Engineer: The target is arsenate reductase (glutaredoxin) from Pseudomonadota: MITYTLYHNPRCSKSRQTLSLLEQHGITPNIVLYLKTPPSPAILASCLTALGLSPRALLRTQEEAYTTLNLASEQCTDAQLLQAMSDNPALIERPIVMKQTADSCQAILGRPPENVLQLLSQ

The starting design is a 63-residue minibinder: SVTADEMRKYLVDYFGNSKDPEDKADMSKDLYGMFARHGLTPSSLVDFDTFRRLHAAYAAILQ

In silico complex, binder last:
Amino acid sequence: MITYTLYHNPRCSKSRQTLSLLEQHGITPNIVLYLKTPPSPAILASCLTALGLSPRALLRTQEEAYTTLNLASEQCTDAQLLQAMSDNPALIERPIVMKQTADSCQAILGRPPENVLQLLSQ
Amino acid sequence: SVTADEMRKYLVDYFGNSKDPEDKADMSKDLYGMFARHGLTPSSLVDFDTFRRLHAAYAAILQ
Repeated sequence: MITYTLYHNPRCSKSRQTLSLLEQHGITPNIVLYLKTPPSPAILASCLTALGLSPRALLRTQEEAYTTLNLASEQCTDAQLLQAMSDNPALIERPIVMKQTADSCQAILGRPPENVLQLLSQ
Repeated sequence: SVTADEMRKYLVDYFGNSKDPEDKADMSKDLYGMFARHGLTPSSLVDFDTFRRLHAAYAAILQ
């Protein structure tokens, strides 16, 4: 069984376009409104592993919390960055699409939204 | 009355809660498309009823 999960912000055009692309290909993803239901640090770590990204690559550095929590500091550990994103979900870059099969987990960041098509070629 | 372009700027400021310029540019592009689908050019005058309807329509999209 293949499942798709979209970490979605309806106010984000790229997030809406990514959802539209999935729907155009007959896929109804599990939608997580991550601003209302923030992913845990463990879930974020799983996303980052599947994305092949460091925690800093997922941080939205323009957000107020990035400055107020001094997240630019090189002293912040990966665990602290994950916790900060979980506590302040506006920090999380979006959209994230996770494709899960029995044996594997793949992810893309929908920036541009067409990246999601990479998950569908398999 | 306001122009469609003035309404677009208002909607970006009202609904755009991000300090990220790329996000604001994306929203602006979305709104140009929505306005064009409603027969509006940037210089079109938008009366109160049209303004209210487009505001509500965009708010619903963002849900």

What is the site like?

Analyst: It is rich in positive charge. Target Lys14 and Arg16 are helical, while Arg11, Arg60, Arg94 and Arg111 lie in loops. All structures and outcomes here are computed, with no experiments behind them.

Engineer: How does the binder mutation p.Phe15His affect recognition of the target?

Analyst: Predicted recognition suffers. Binder Phe15, in helix 1, hydrogen-bonds through its backbone to target Arg11. The mutant cannot be placed reliably, and a backbone bond doesn't explain why the side chain matters.

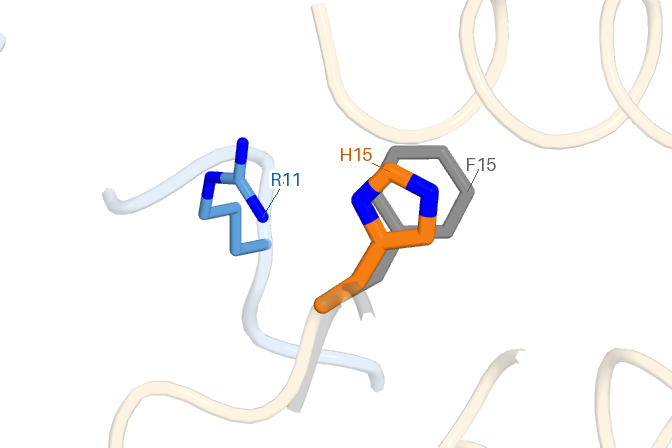
Here p.Phe15His is overlaid on the earlier pose near target Arg11, with the old side chain gray, the new one orange and target residues blue. These views use one predicted model apiece and draw its polar contacts as dashes; the text counts only contacts that most of the models share.

Engineer: Does p.Phe15Trp disrupt association?

Analyst: Yes, modelled association is disrupted. With the larger ring there is no dependable pose to show the bond to target Arg11. The starting design remains the parent sequence.

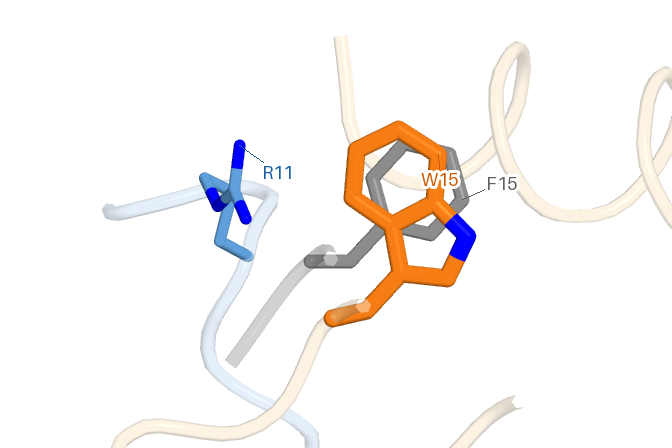
The mutation p.Phe15Trp is shown with target Arg11.

Engineer: True or false: p.Asp26Asn would outperform the parent sequence.

Analyst: False, it is predicted to underperform. Binder Asp26, in helix 2, forms a salt bridge with target Lys14. Asparagine keeps the size but removes the charge, which may be why the mutant's placement is uncertain.

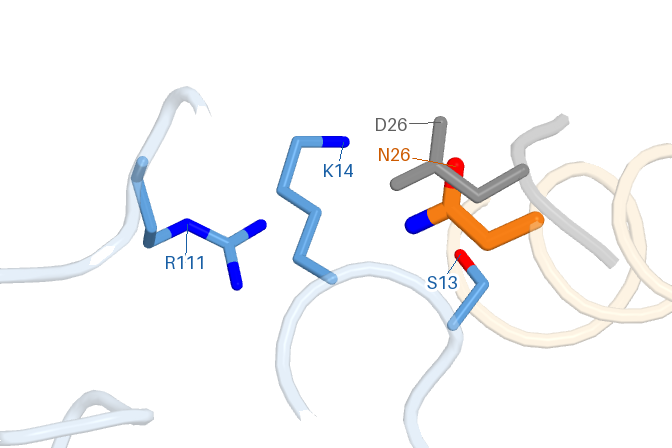
The mutation p.Asp26Asn is shown with target Ser13, Lys14 and Arg111.

Engineer: Which direction does binding move with p.Asn17Asp?

Analyst: Upward, in the prediction, so this becomes the parent sequence. Binder loop residue Asn17 has no lasting contact, whereas aspartate grazes target Asn9, Arg11, Glu63 and Arg94. Its charge plausibly suits those arginines. Binder Glu22 and Asp26 now rest against target Lys14 and Ser13 respectively, although salt bridges from binder Asp20 to target Arg60 and binder Glu22 to target Arg111 disappear.

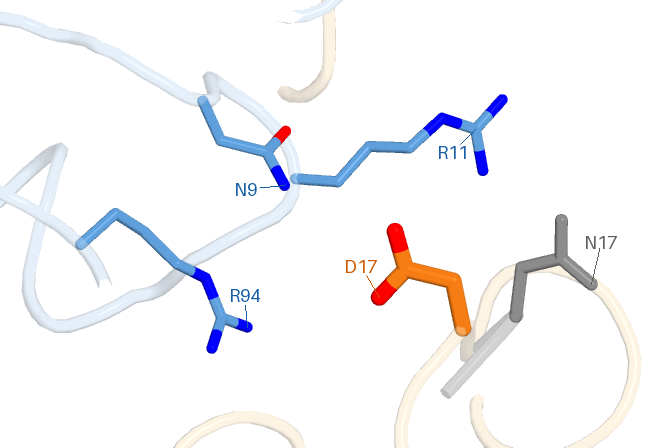
The mutation p.Asn17Asp is shown with target Asn9, Arg11 and Arg94.

Engineer: If we make p.Tyr32Arg, do we lose affinity?

Analyst: No, we gain predicted affinity and keep the mutation. Neither residue at this helix 2 position steadily touches the target, so the effect is presumably indirect. Binder Glu22 recovers its bridge to target Arg111, and binder Asp20 settles against target Gln62, though near the like charge of target Glu93.

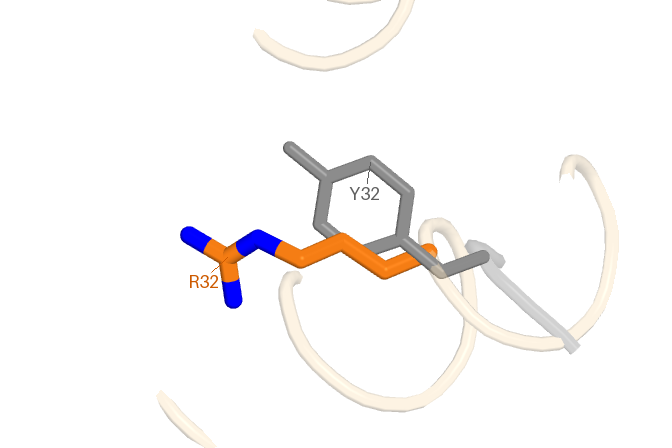
The mutation p.Tyr32Arg has no target residue close enough to draw.

Engineer: What does p.Glu22Asp/p.Asp26Gln do to recognition?

Analyst: Predicted recognition suffers badly. In helix 2, binder Glu22 bridges target Lys14 and Arg111, while binder Asp26 bridges Lys14 and touches target Ser13. The mutant has no reliable pose. Shortening one acid, neutralising the other, or both could be responsible.

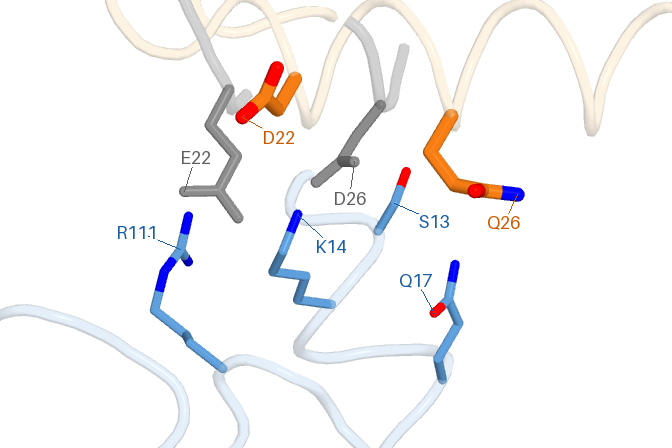
The mutations p.Glu22Asp/p.Asp26Gln are shown with target Ser13, Lys14, Gln17 and Arg111.

Engineer: Does p.Asp13Val/p.His55Phe disrupt association?

Analyst: No, modelled association is promoted, and both mutations carry forward. These positions, in helices 1 and 3, lack steady target contacts before and after, but binder Asp17 now lies against target Arg11. The more hydrophobic residues might help the binder's fold, though neither can be credited alone.

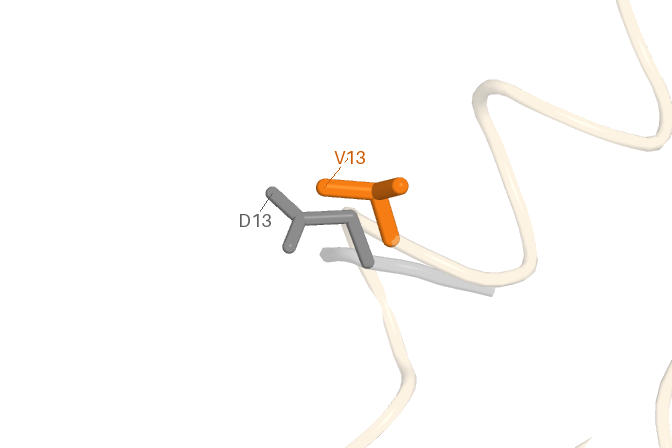
The mutation p.Asp13Val has no target residue close enough to draw.

Engineer: True or false: p.Phe15His/p.Met34Phe would outperform the parent sequence.

Analyst: True, by a wide predicted margin, and both are kept. Binder His15 preserves the backbone bond to target Arg11, and position 34, in helix 2, has no steady target contact either way. Binder Asp30 replaces Asp26 against target Ser13, binder Asp17 loses its packing with target Arg11, and binder Asp23 loses its bridge to target Arg111. These changes don't explain the gain. Histidine alone fares worse in the starting design, so its effect seems to depend on context, whether Phe34 or the earlier mutations.

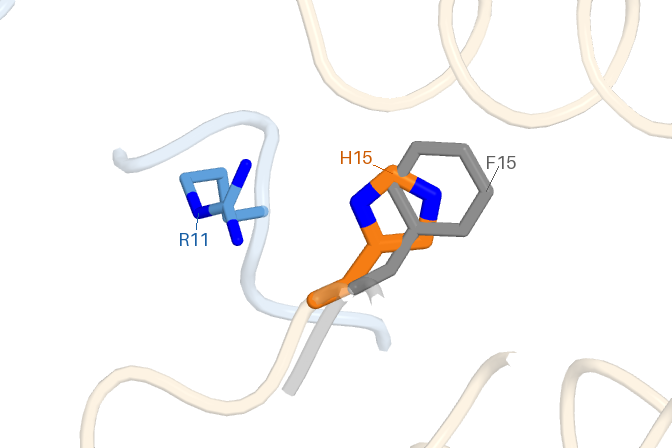
The mutation p.Phe15His is shown with target Arg11.

Engineer: Which way does binding move with p.Ser18Met/p.Leu62Gln?

Analyst: Sharply downward, as computed. Binder loop residue Ser18 hydrogen-bonds to target Arg60, and binder Leu62, in helix 3, leans on target Arg11. The mutant has no convincing placement. Losing the hydroxyl or making the leucine position polar could each hurt.

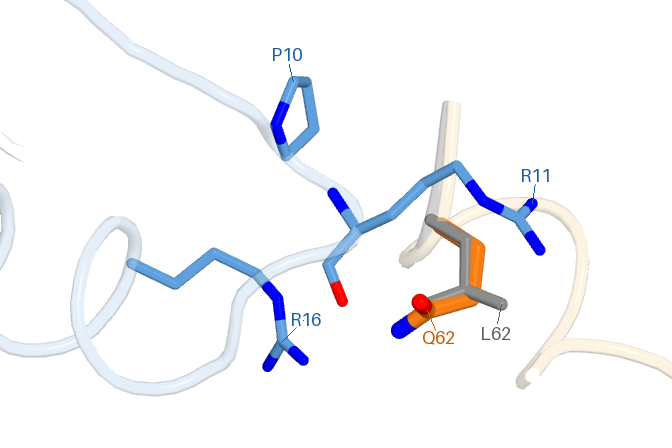
Here p.Leu62Gln is overlaid on the earlier pose near target Pro10, Arg11 and Arg16.

Engineer: If we make p.Glu22Leu/p.Gln63Asp, do we lose affinity?

Analyst: Yes, predicted affinity falls steeply, with no trustworthy pose. Leucine cannot replace binder Glu22's salt bridges to target Lys14 and Arg111, while the binder's terminal Gln63 only brushes target Pro10. That makes position 22 the likelier cause, though it isn't isolated.

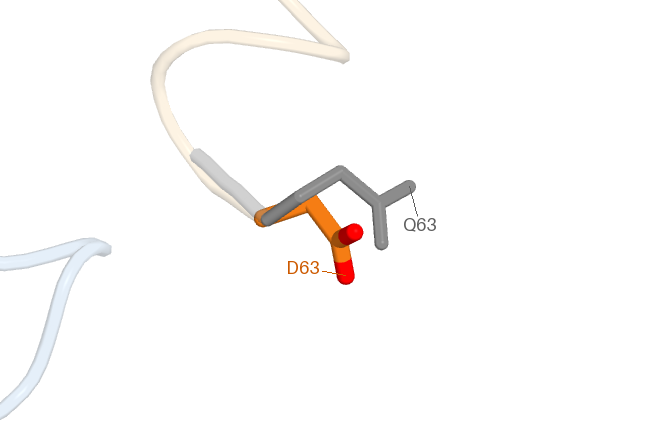
Here p.Gln63Asp is overlaid on the earlier pose, with no target residue close enough to draw.

Engineer: Can you explain the effect of p.Asp17Tyr/p.Asp30Ser on recognition?

Analyst: Modelled recognition suffers greatly. In the parent sequence, loop residue Asp17 now forms a salt bridge with target Arg11, while binder Asp30, in helix 2, bridges target Arg16 and touches Ser13. Both charges vanish, which may explain why no clear pose emerges.

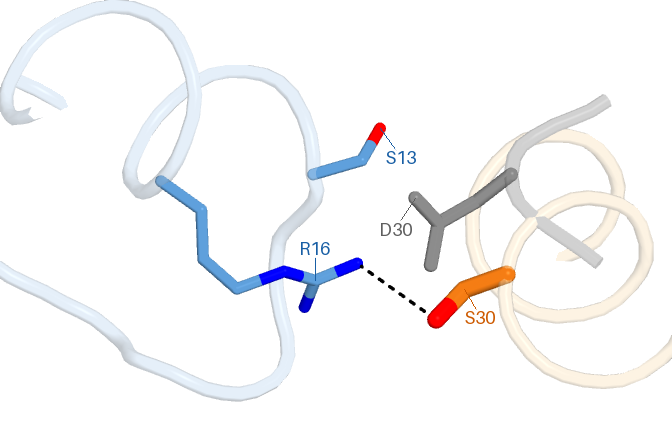
The mutation p.Asp30Ser is shown with target Ser13 and Arg16.

Engineer: Does p.His15Tyr disrupt association?

Analyst: Yes, predicted association is severely disrupted. Binder His15's backbone bond to target Arg11 gives way to a glancing contact. The ring may influence how the backbone sits, but size is no simple guide, since phenylalanine beats histidine in the starting design.

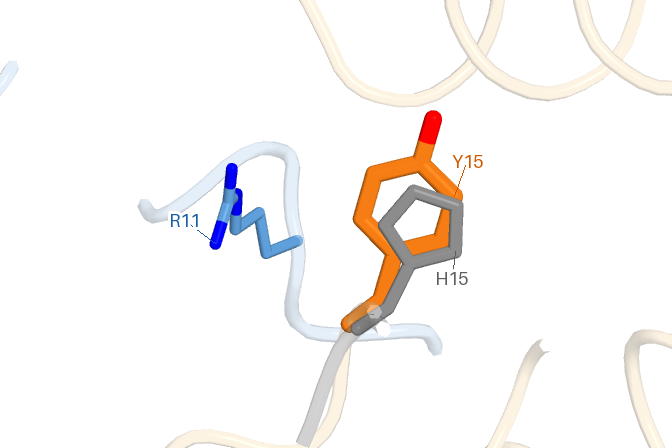
The mutation p.His15Tyr is shown with target Arg11.

Engineer: True or false: p.Asp23Gly/p.Asp26Asn would outperform the parent sequence.

Analyst: False, it is expected to fall far short. Binder Asp23 bridges target Arg60 and Arg94, and binder Asp26 bridges target Lys14. The mutant lacks both charges and cannot be positioned with confidence. Glycine may also loosen helix 2.

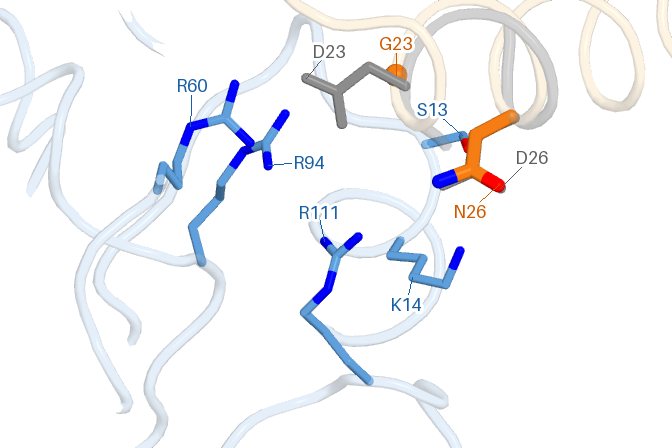
Here p.Asp23Gly/p.Asp26Asn is overlaid on the earlier pose near target Ser13, Lys14, Arg60, Arg94 and Arg111.

Engineer: Which direction does binding move with p.Thr3Ser/p.Ser18Asp?

Analyst: Far downward, in the prediction. Binder loop position 3 has no steady contact either way, while position 18 loses its hydrogen bond to target Arg60 and finds no replacement. The pose shifts: binder Asp17 trades target Arg11 for Arg60, near the like charge of target Glu63, and binder Asp20 leaves target Arg60 and Gln62. A new hydrogen bond from binder His15 to target Arg11 apparently cannot compensate.

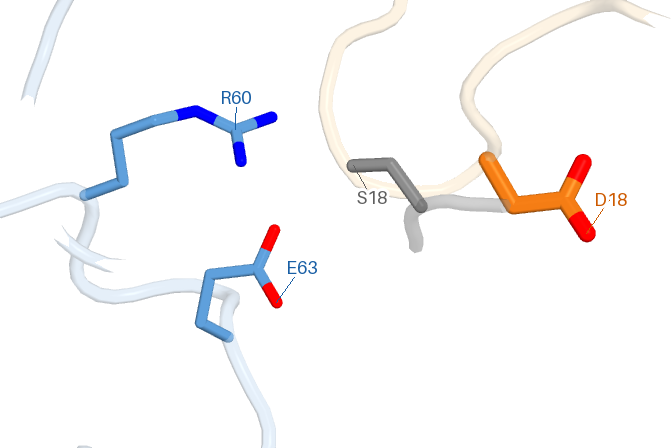
The mutation p.Ser18Asp is shown with target Arg60 and Glu63.

Engineer: Do we lose affinity with p.Asp20Ser/p.Ile61Met?

Analyst: Yes, computed affinity drops heavily. In the parent sequence, loop residue Asp20 bridges target Arg60 and touches Gln62, while binder Ile61, in helix 3, rests on target Arg16. The mutant's pose is uncertain, and either the lost charge or the altered packing could be the cause.

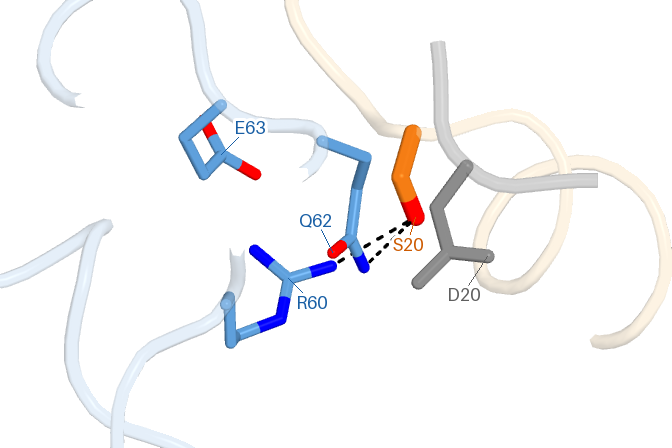
The mutation p.Asp20Ser is shown with target Arg60, Gln62 and Glu63.

Engineer: How does p.Asp20Glu affect recognition?

Analyst: Predicted recognition suffers greatly. Binder Glu20 still touches target Gln62 but loses the bridge to target Arg60. The charge is unchanged, so the extra methylene probably misplaces the carboxylate.

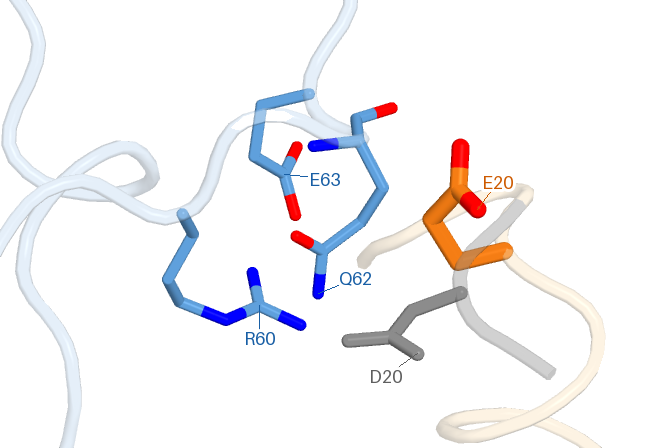
The mutation p.Asp20Glu is shown with target Arg60, Gln62 and Glu63.

Engineer: Which design comes out best?

Analyst: The one carrying p.Asp13Val/p.Phe15His/p.Asn17Asp/p.Tyr32Arg/p.Met34Phe/p.His55Phe, which has a confidently modelled interface and is predicted to bind far better than the start. Its sequence is: SVTADEMRKYLVVYHGDSKDPEDKADMSKDLRGFFARHGLTPSSLVDFDTFRRLFAAYAAILQ

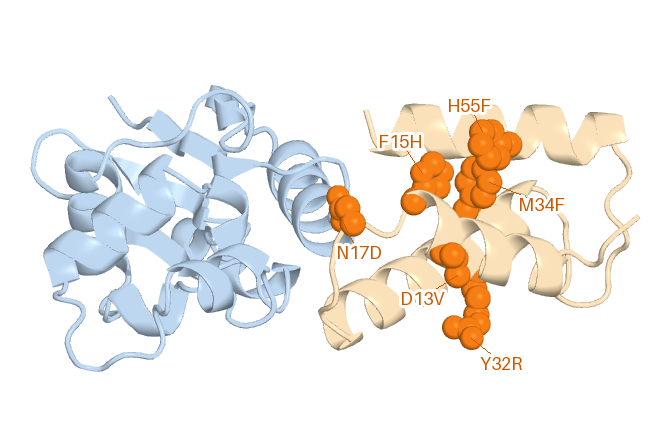
The whole final complex shows the target in pale blue and the binder in pale orange, with side chains that differ from the start as orange spheres.

Engineer: So what does this target want from a binder?

Analyst: The predictions favor precisely placed acids. From binder helix 2, Glu22 meets target Lys14 and Arg111, Asp23 meets target Arg60 and Arg94, Asp26 meets target Lys14, and Asp30 meets target Arg16. In the preceding binder loop, Asp17 pairs with target Arg11, while small, polar Ser18 and short, acidic Asp20 hold target Arg60.

They also favor keeping binder position 15's backbone bond to target Arg11, here with histidine accompanied by binder Phe34, and hydrophobic binder Ile61 and Leu62 against target Arg16 and Arg11. Changes away from the interface can help too.

Many positions change only in pairs, so their individual weight is uncertain. With that caveat, the predictions argue against neutralising or resizing the interface acids, placing tryptophan or tyrosine at binder position 15, or assuming that another acid, as at binder position 18, must suit a positive site.